Researcher: The target is an ArsR-family DNA-binding transcriptional regulator from Sphingomonas guangdongensis.

Target sequence: MVKAAFLSLDRRPTCRYRGTMEVSRAARLFAALGQETRLAAVRALAAADADGLASGRLAALLKVPANTLSAHLGILVGAGLVSSERRGTSIVYRAVPDVRALVSEALFGE

Starting minibinder: DDDDDDIEAALIRFLNNLARLLKRLLLDIISSSSSSEDTESKAVQLMRQLRSNRRQAESLLDRFFSN

This is the structural model for those sequences.
Amino acid sequence: MVKAAFLSLDRRPTCRYRGTMEVSRAARLFAALGQETRLAAVRALAAADADGLASGRLAALLKVPANTLSAHLGILVGAGLVSSERRGTSIVYRAVPDVRALVSEALFGE
Amino acid sequence: DDDDDDIEAALIRFLNNLARLLKRLLLDIISSSSSSEDTESKAVQLMRQLRSNRRQAESLLDRFFSN
């Protein structure tokens, strides 16, 4: 009956392959990257230095409204592609180290 | 650059297609059966599809994140 809850954590690892959780994680990660603004944000953050970028600076670079970008950044953080850190009154975002490796691992599993 | 836009669009299409395929397969596994044989067969099919797309995926990732 509750097929709408499919995206919730599956607490029942049936006798499925070990890769079921990895497949679910990969699907979330690919969906998070499969949007123009989000993909561009990850690329810009991966190209930034280790200090990352404040959301206002990133919104200016991508030429998108800051509140729209904030929603996209939340999705990227939830998918594990981006981390956030409060710096005073600002929030600074960073791509996780080796985003390319993370995507490759999600595709092929290890 | 026009090449960057083509690569970006190709990557977005590729990632969305994979996400849709993975979600559909997960839904089929959960809704159809708890049998380990059915789950293993669907997992093998998925791995075959991922393997056939591996070079394309790695090429797109390298080109998109290269700088």

Modeller: Every structure and binding outcome discussed here is computed rather than measured.

Researcher: Is there any binding benefit from L26R in the binder?

Modeller: No predicted benefit or harm, so the starting design remains the incumbent. On helix 1, leucine rests against target T20, V23 and S24. Arginine gives up V23 but hydrogen-bonds to S24, plausibly an even trade.

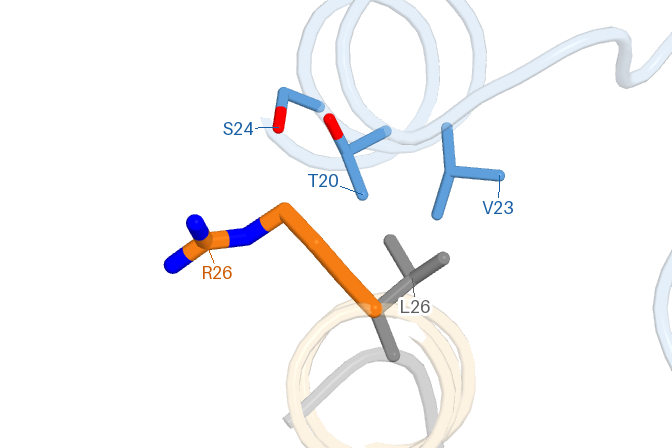
L26R near target T20, V23 and S24, with the old binder overlaid on the new pose, the old side chain gray, the new one orange and target residues blue. Only one of the repeated predictions is pictured each time, with dashes for its possible hydrogen bonds; the description keeps to bonds found in a majority of the models.

Researcher: How's binding affected by M47K?

Modeller: Positively, in the prediction, and this variant becomes the incumbent. Neither side chain at this helix 2 position steadily touches the target, so contacts don't explain the gain. Lysine may suit an exposed site better.

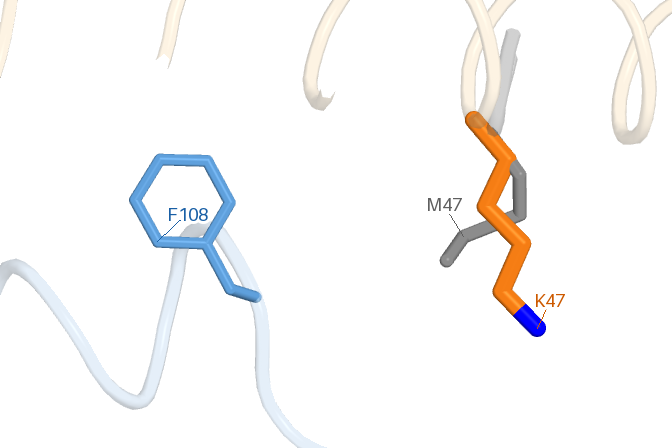
M47K, shown with target F108.

Researcher: Give a verdict on D62N/F64M: tighter, looser, or the same?

Modeller: Looser, as modelled. On helix 2, binder D62's salt bridge to target R100 becomes a hydrogen bond, while methionine keeps phenylalanine's contacts with target L39 and R43. Binder D4 also loses its salt bridge to target R43. Weaker charge pairing could be responsible, but neither edit is isolated.

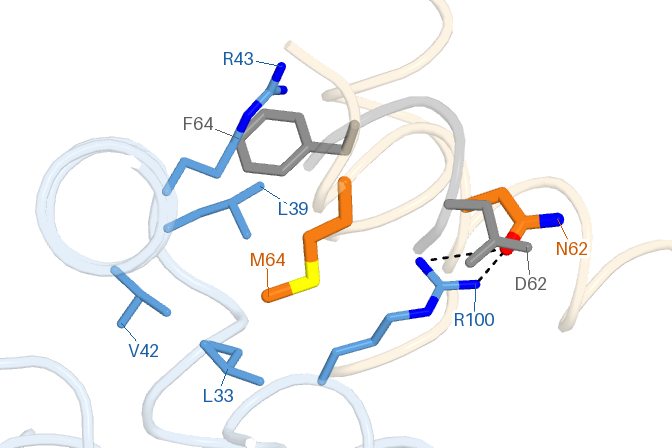
D62N/F64M with target L33, L39, V42, R43 and R100.

Researcher: Suppose E58R goes in. What happens to binding?

Modeller: Predicted binding drops sharply. On helix 2, glutamate only grazes target F108, whereas arginine lies against it. Elsewhere, binder D4 loses its bridge to target R43, and binder F65 leaves target V99. Those losses may outweigh the local gain.

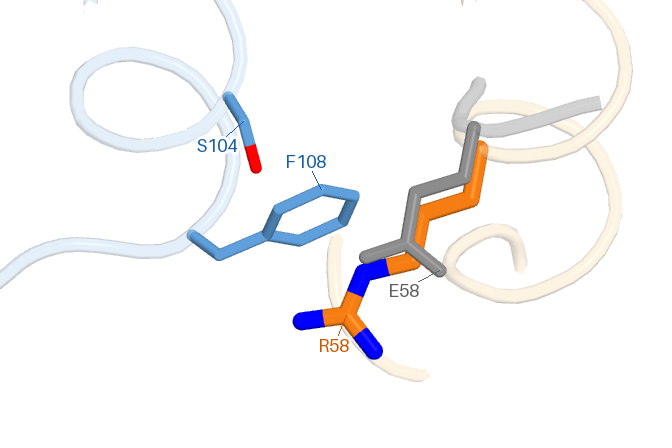
E58R with target S104 and F108.

Researcher: Any benefit from K42E?

Modeller: None, it's a predicted liability. This helix 2 position has no lasting target contact with either charge. Binder L50 gains target F108 and binder F65 loses target R100, which leaves the cause unclear.

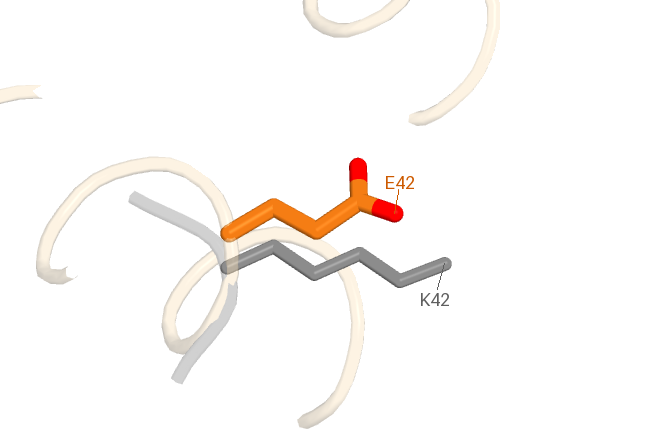
K42E, with no target residue near enough to draw.

Researcher: How does A19H affect binding?

Modeller: Negatively, by prediction. On helix 1, alanine nestles against target F30 and A31. Histidine touches target A27 and A31 but loses F30, suggesting that a larger side chain fits poorly here.

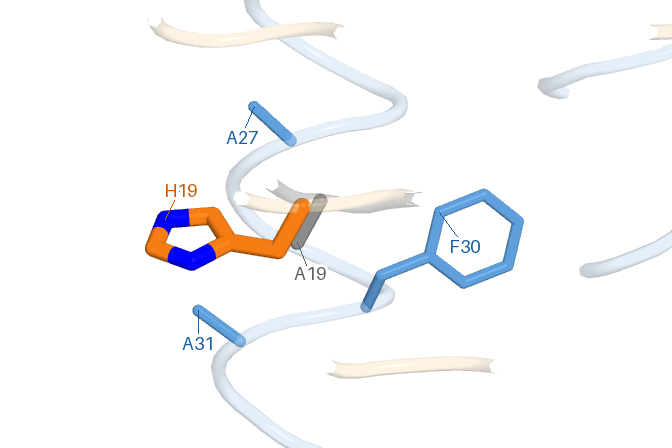
A19H with target A27, F30 and A31.

Researcher: Tighter, looser, or the same with S33R/F64Y?

Modeller: Tighter, as computed, and both edits join M47K in the incumbent. Binder loop position 33 has no steady target contact before or after. Tyrosine keeps phenylalanine's contacts with target L39 and R43, including the backbone hydrogen bond to R43, and binder F65 now reaches L39 too. That packing may help, though neither edit can take sole credit.

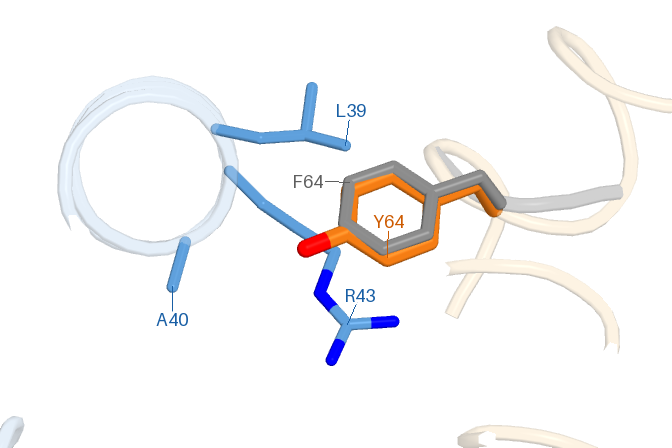
F64Y with target L39, A40 and R43.

Researcher: What happens if L15F/L61F is introduced?

Modeller: Predicted binding stays put, and so does the incumbent. On helix 1, binder F15 retains target F30 and L33 and adds V103. On helix 2, binder F61 retains target V103 and adds V99 and R100, which binder F65 loses. The larger rings seem partly to redistribute the packing.

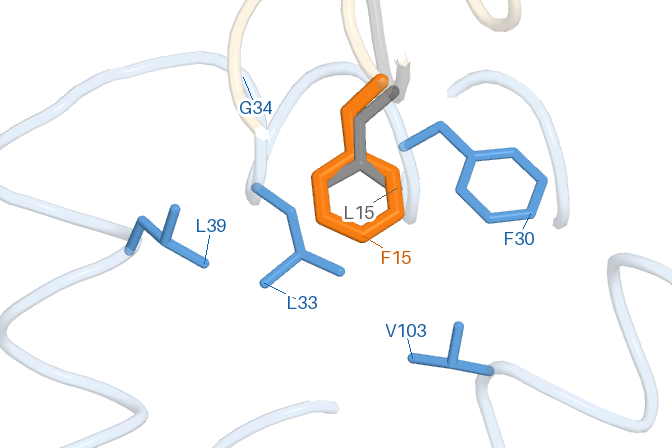
L15F with target F30, L33, G34, L39 and V103.

Researcher: Any benefit from E58R on the present incumbent?

Modeller: No benefit or harm is predicted, so it isn't kept. Both side chains lean on target F108. Binder A57 and L61 gain target F108 and S104 respectively, while binder L18 and F65 lose target L107 and V99. With S33R/F64Y present, no salt bridge is lost, which may explain the milder result.

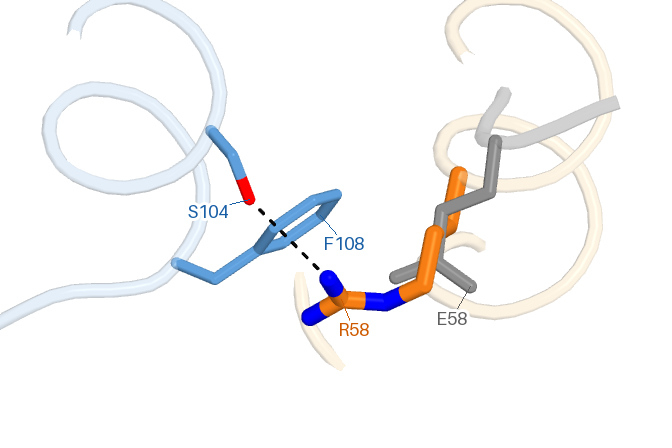
E58R beside target S104 and F108.

Researcher: How's binding affected by I12V/E58R?

Modeller: It isn't, really, in the model, and the incumbent stays. On helix 1, valine keeps isoleucine's contacts with target G34 and E36 but swaps L39 for Q35. Binder R58 still meets target F108. The like-charge pairing of binder E8 and target E36 disappears, without evident payoff.

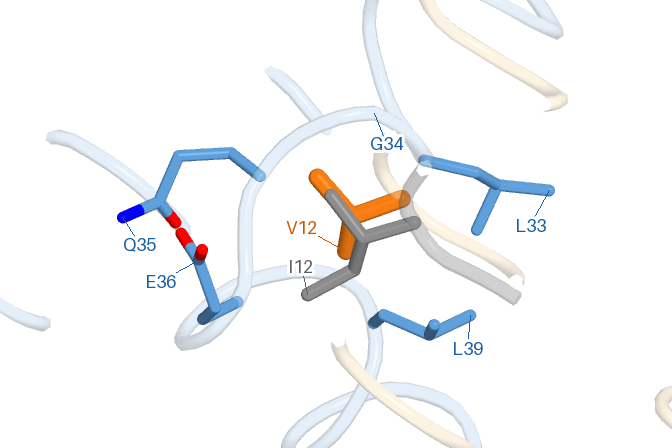
I12V with target L33, G34, Q35, E36 and L39.

Researcher: What's the verdict on S36A?

Modeller: The same predicted binding, so it isn't carried forward. The binder's loop serine just brushes target R16, and alanine has no stable contact, so there seems little to lose.

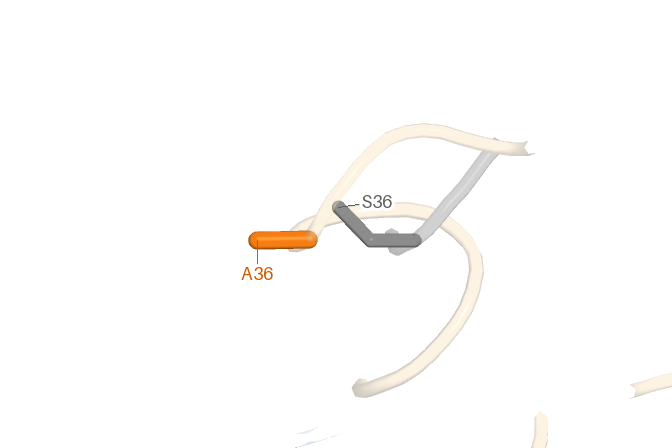
S36A, with the old binder overlaid on the new pose and no target residue close enough to draw.

Researcher: Say L50I is introduced. What happens?

Modeller: Expected binding holds level, and leucine stays. Both isomers sit against target L107 and F108 from helix 2, so this hydrophobic patch apparently accepts either shape.

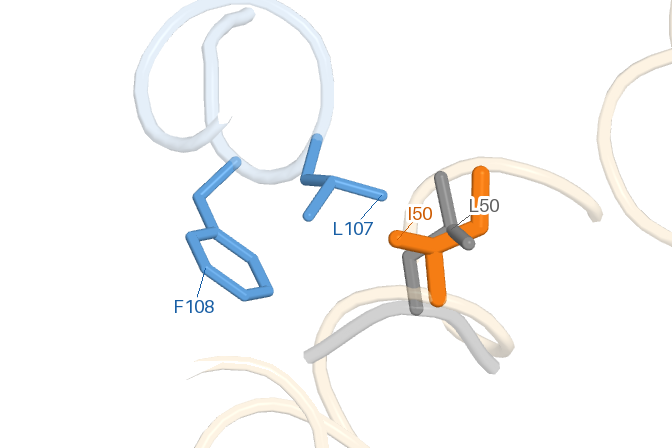
L50I with target L107 and F108.

Researcher: Does E58Q bring any benefit?

Modeller: No computed benefit, and no harm. Glutamine exchanges glutamate's contact with target F108 for a hydrogen bond to target S104. The negative charge looks dispensable here, though the incumbent keeps it.

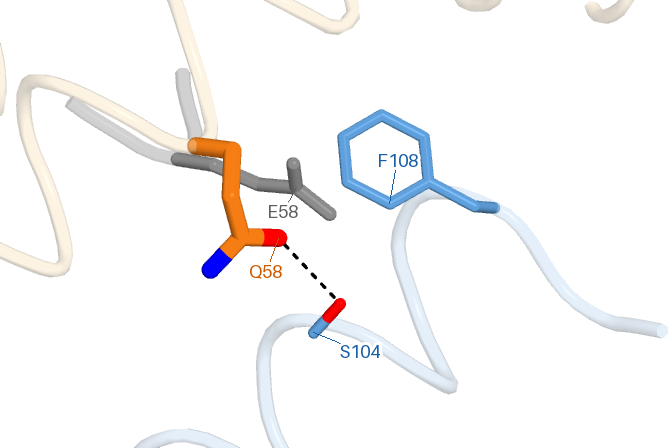
E58Q with target S104 and F108.

Researcher: How does binding respond to I12V/F14T?

Modeller: Positively, by prediction, making this the incumbent. Valine again trades target L39 for Q35, and the like-charge pairing at target E36 goes. On helix 1, binder F14 touches target L107, whereas threonine has no steady contact. Binder L18 also leaves L107, but binder A57 now meets it and binder R54 hydrogen-bonds to its backbone. Since I12V is neutral alongside E58R, this rearrangement may be what helps, but F14T isn't tested alone.

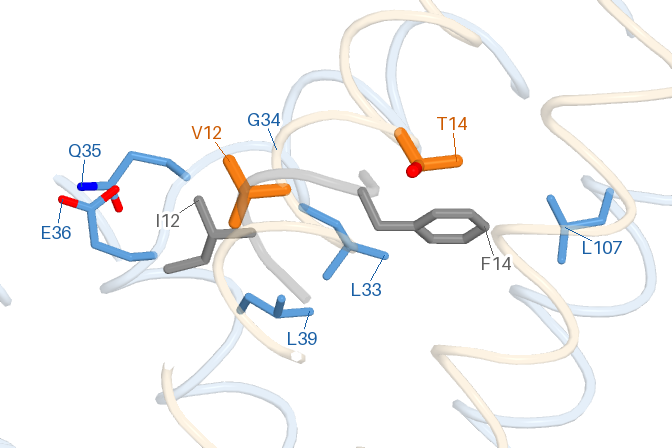
I12V/F14T with target L33, G34, Q35, E36, L39 and L107.

Researcher: Is L11Q tighter, looser, or the same?

Modeller: Far looser, as predicted. On helix 1, leucine lies against target L39. With glutamine, the binder can't be placed reliably, so its contacts are unknown. A polar amide probably cannot replace that hydrophobic anchor.

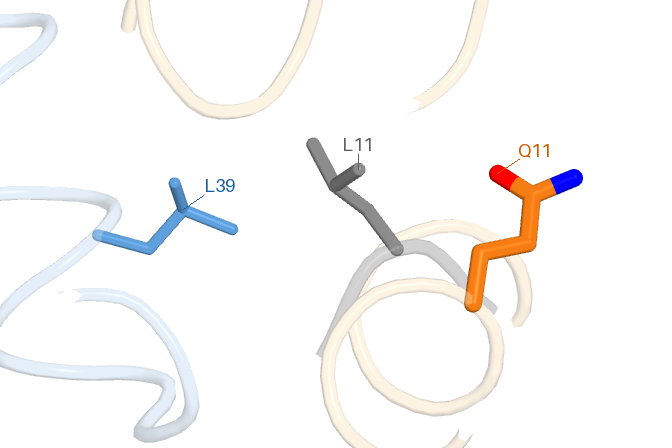
L11Q with target L39, the variant overlaid on the earlier design's pose.

Researcher: What happens to binding with D4T/R33E?

Modeller: It stays put in the model, and neither edit is kept. On helix 1, aspartate's salt bridge to target R43 gives way to a glancing touch from threonine. Binder position 33 still has no steady partner. The bridge therefore seems dispensable here, which cautions against blaming the earlier declines on it alone.

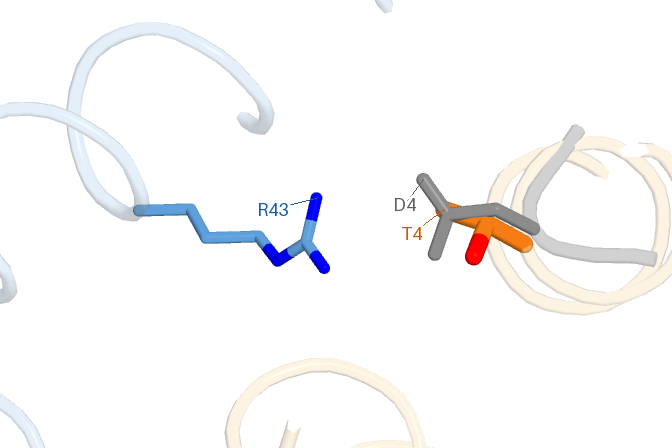
D4T with target R43.

Researcher: Any benefit from L15F/S52A?

Modeller: Neither benefit nor harm is expected, so the incumbent stands. Phenylalanine again adds target V103 to F30 and L33, while binder position 52, on helix 2, holds no contact either way. Leucine appears sufficient at binder position 15.

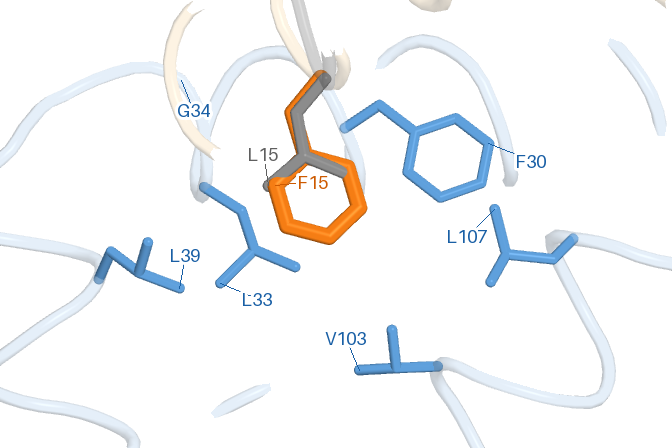
L15F with target F30, L33, G34, L39, V103 and L107.

Researcher: How's binding affected by A19K/A57V?

Modeller: Negatively, as modelled, and the pose shifts. Lysine keeps target A31 but loses F30. On helix 2, valine touches target L107 as alanine does, but binder R54 loses its hydrogen bond there. The echo of A19H suggests crowding at binder position 19, although A57V may contribute.

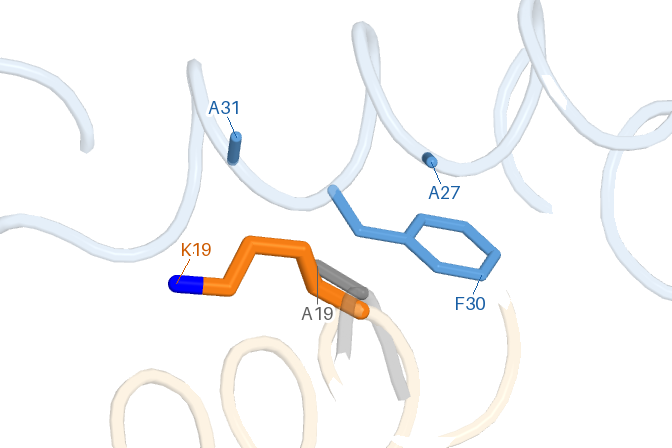
A19K with target A27, F30 and A31.

Researcher: Which design is best overall?

Modeller: The incumbent carrying I12V/F14T/S33R/M47K/F64Y. Its predicted binding is far better than the starting design's, and its interface is modelled with confidence.

Final sequence: DDDDDDIEAALVRTLNNLARLLKRLLLDIISSRSSSEDTESKAVQLKRQLRSNRRQAESLLDRYFSN

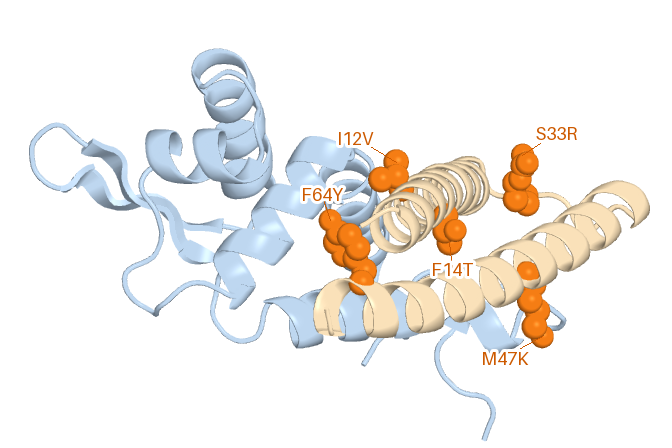
The final complex, with the target pale blue, the binder pale orange and side chains that differ from the start as orange spheres.

Researcher: What does this target want from a binder?

Modeller: The predictions favor a hydrophobic face spanning two helices. On helix 1, they favor leucine at binder position 11 against target L39, and a small alanine at 19 against target F30 and A31. Binder L15, L18 and L22 also gather around F30, while binder V12 and N16 meet target G34, the latter through a hydrogen bond to its backbone.

On helix 2, binder R54, A57 and L61 cover target L107 and V103, and the binder's aromatic Y64 and F65 meet target L39 and R43. An acid at binder position 62 pairs with target R100 and looks worth keeping, though it is never edited alone.

The predictions discourage a polar replacement at binder position 11 and bulky polar residues at 19. They show no gain from the larger rings tried at 15 and 61, and arginine at 58 is neutral or very harmful depending on the background. Away from the interface, they favor lysine at binder positions 42 and 47, for reasons the contacts don't reveal.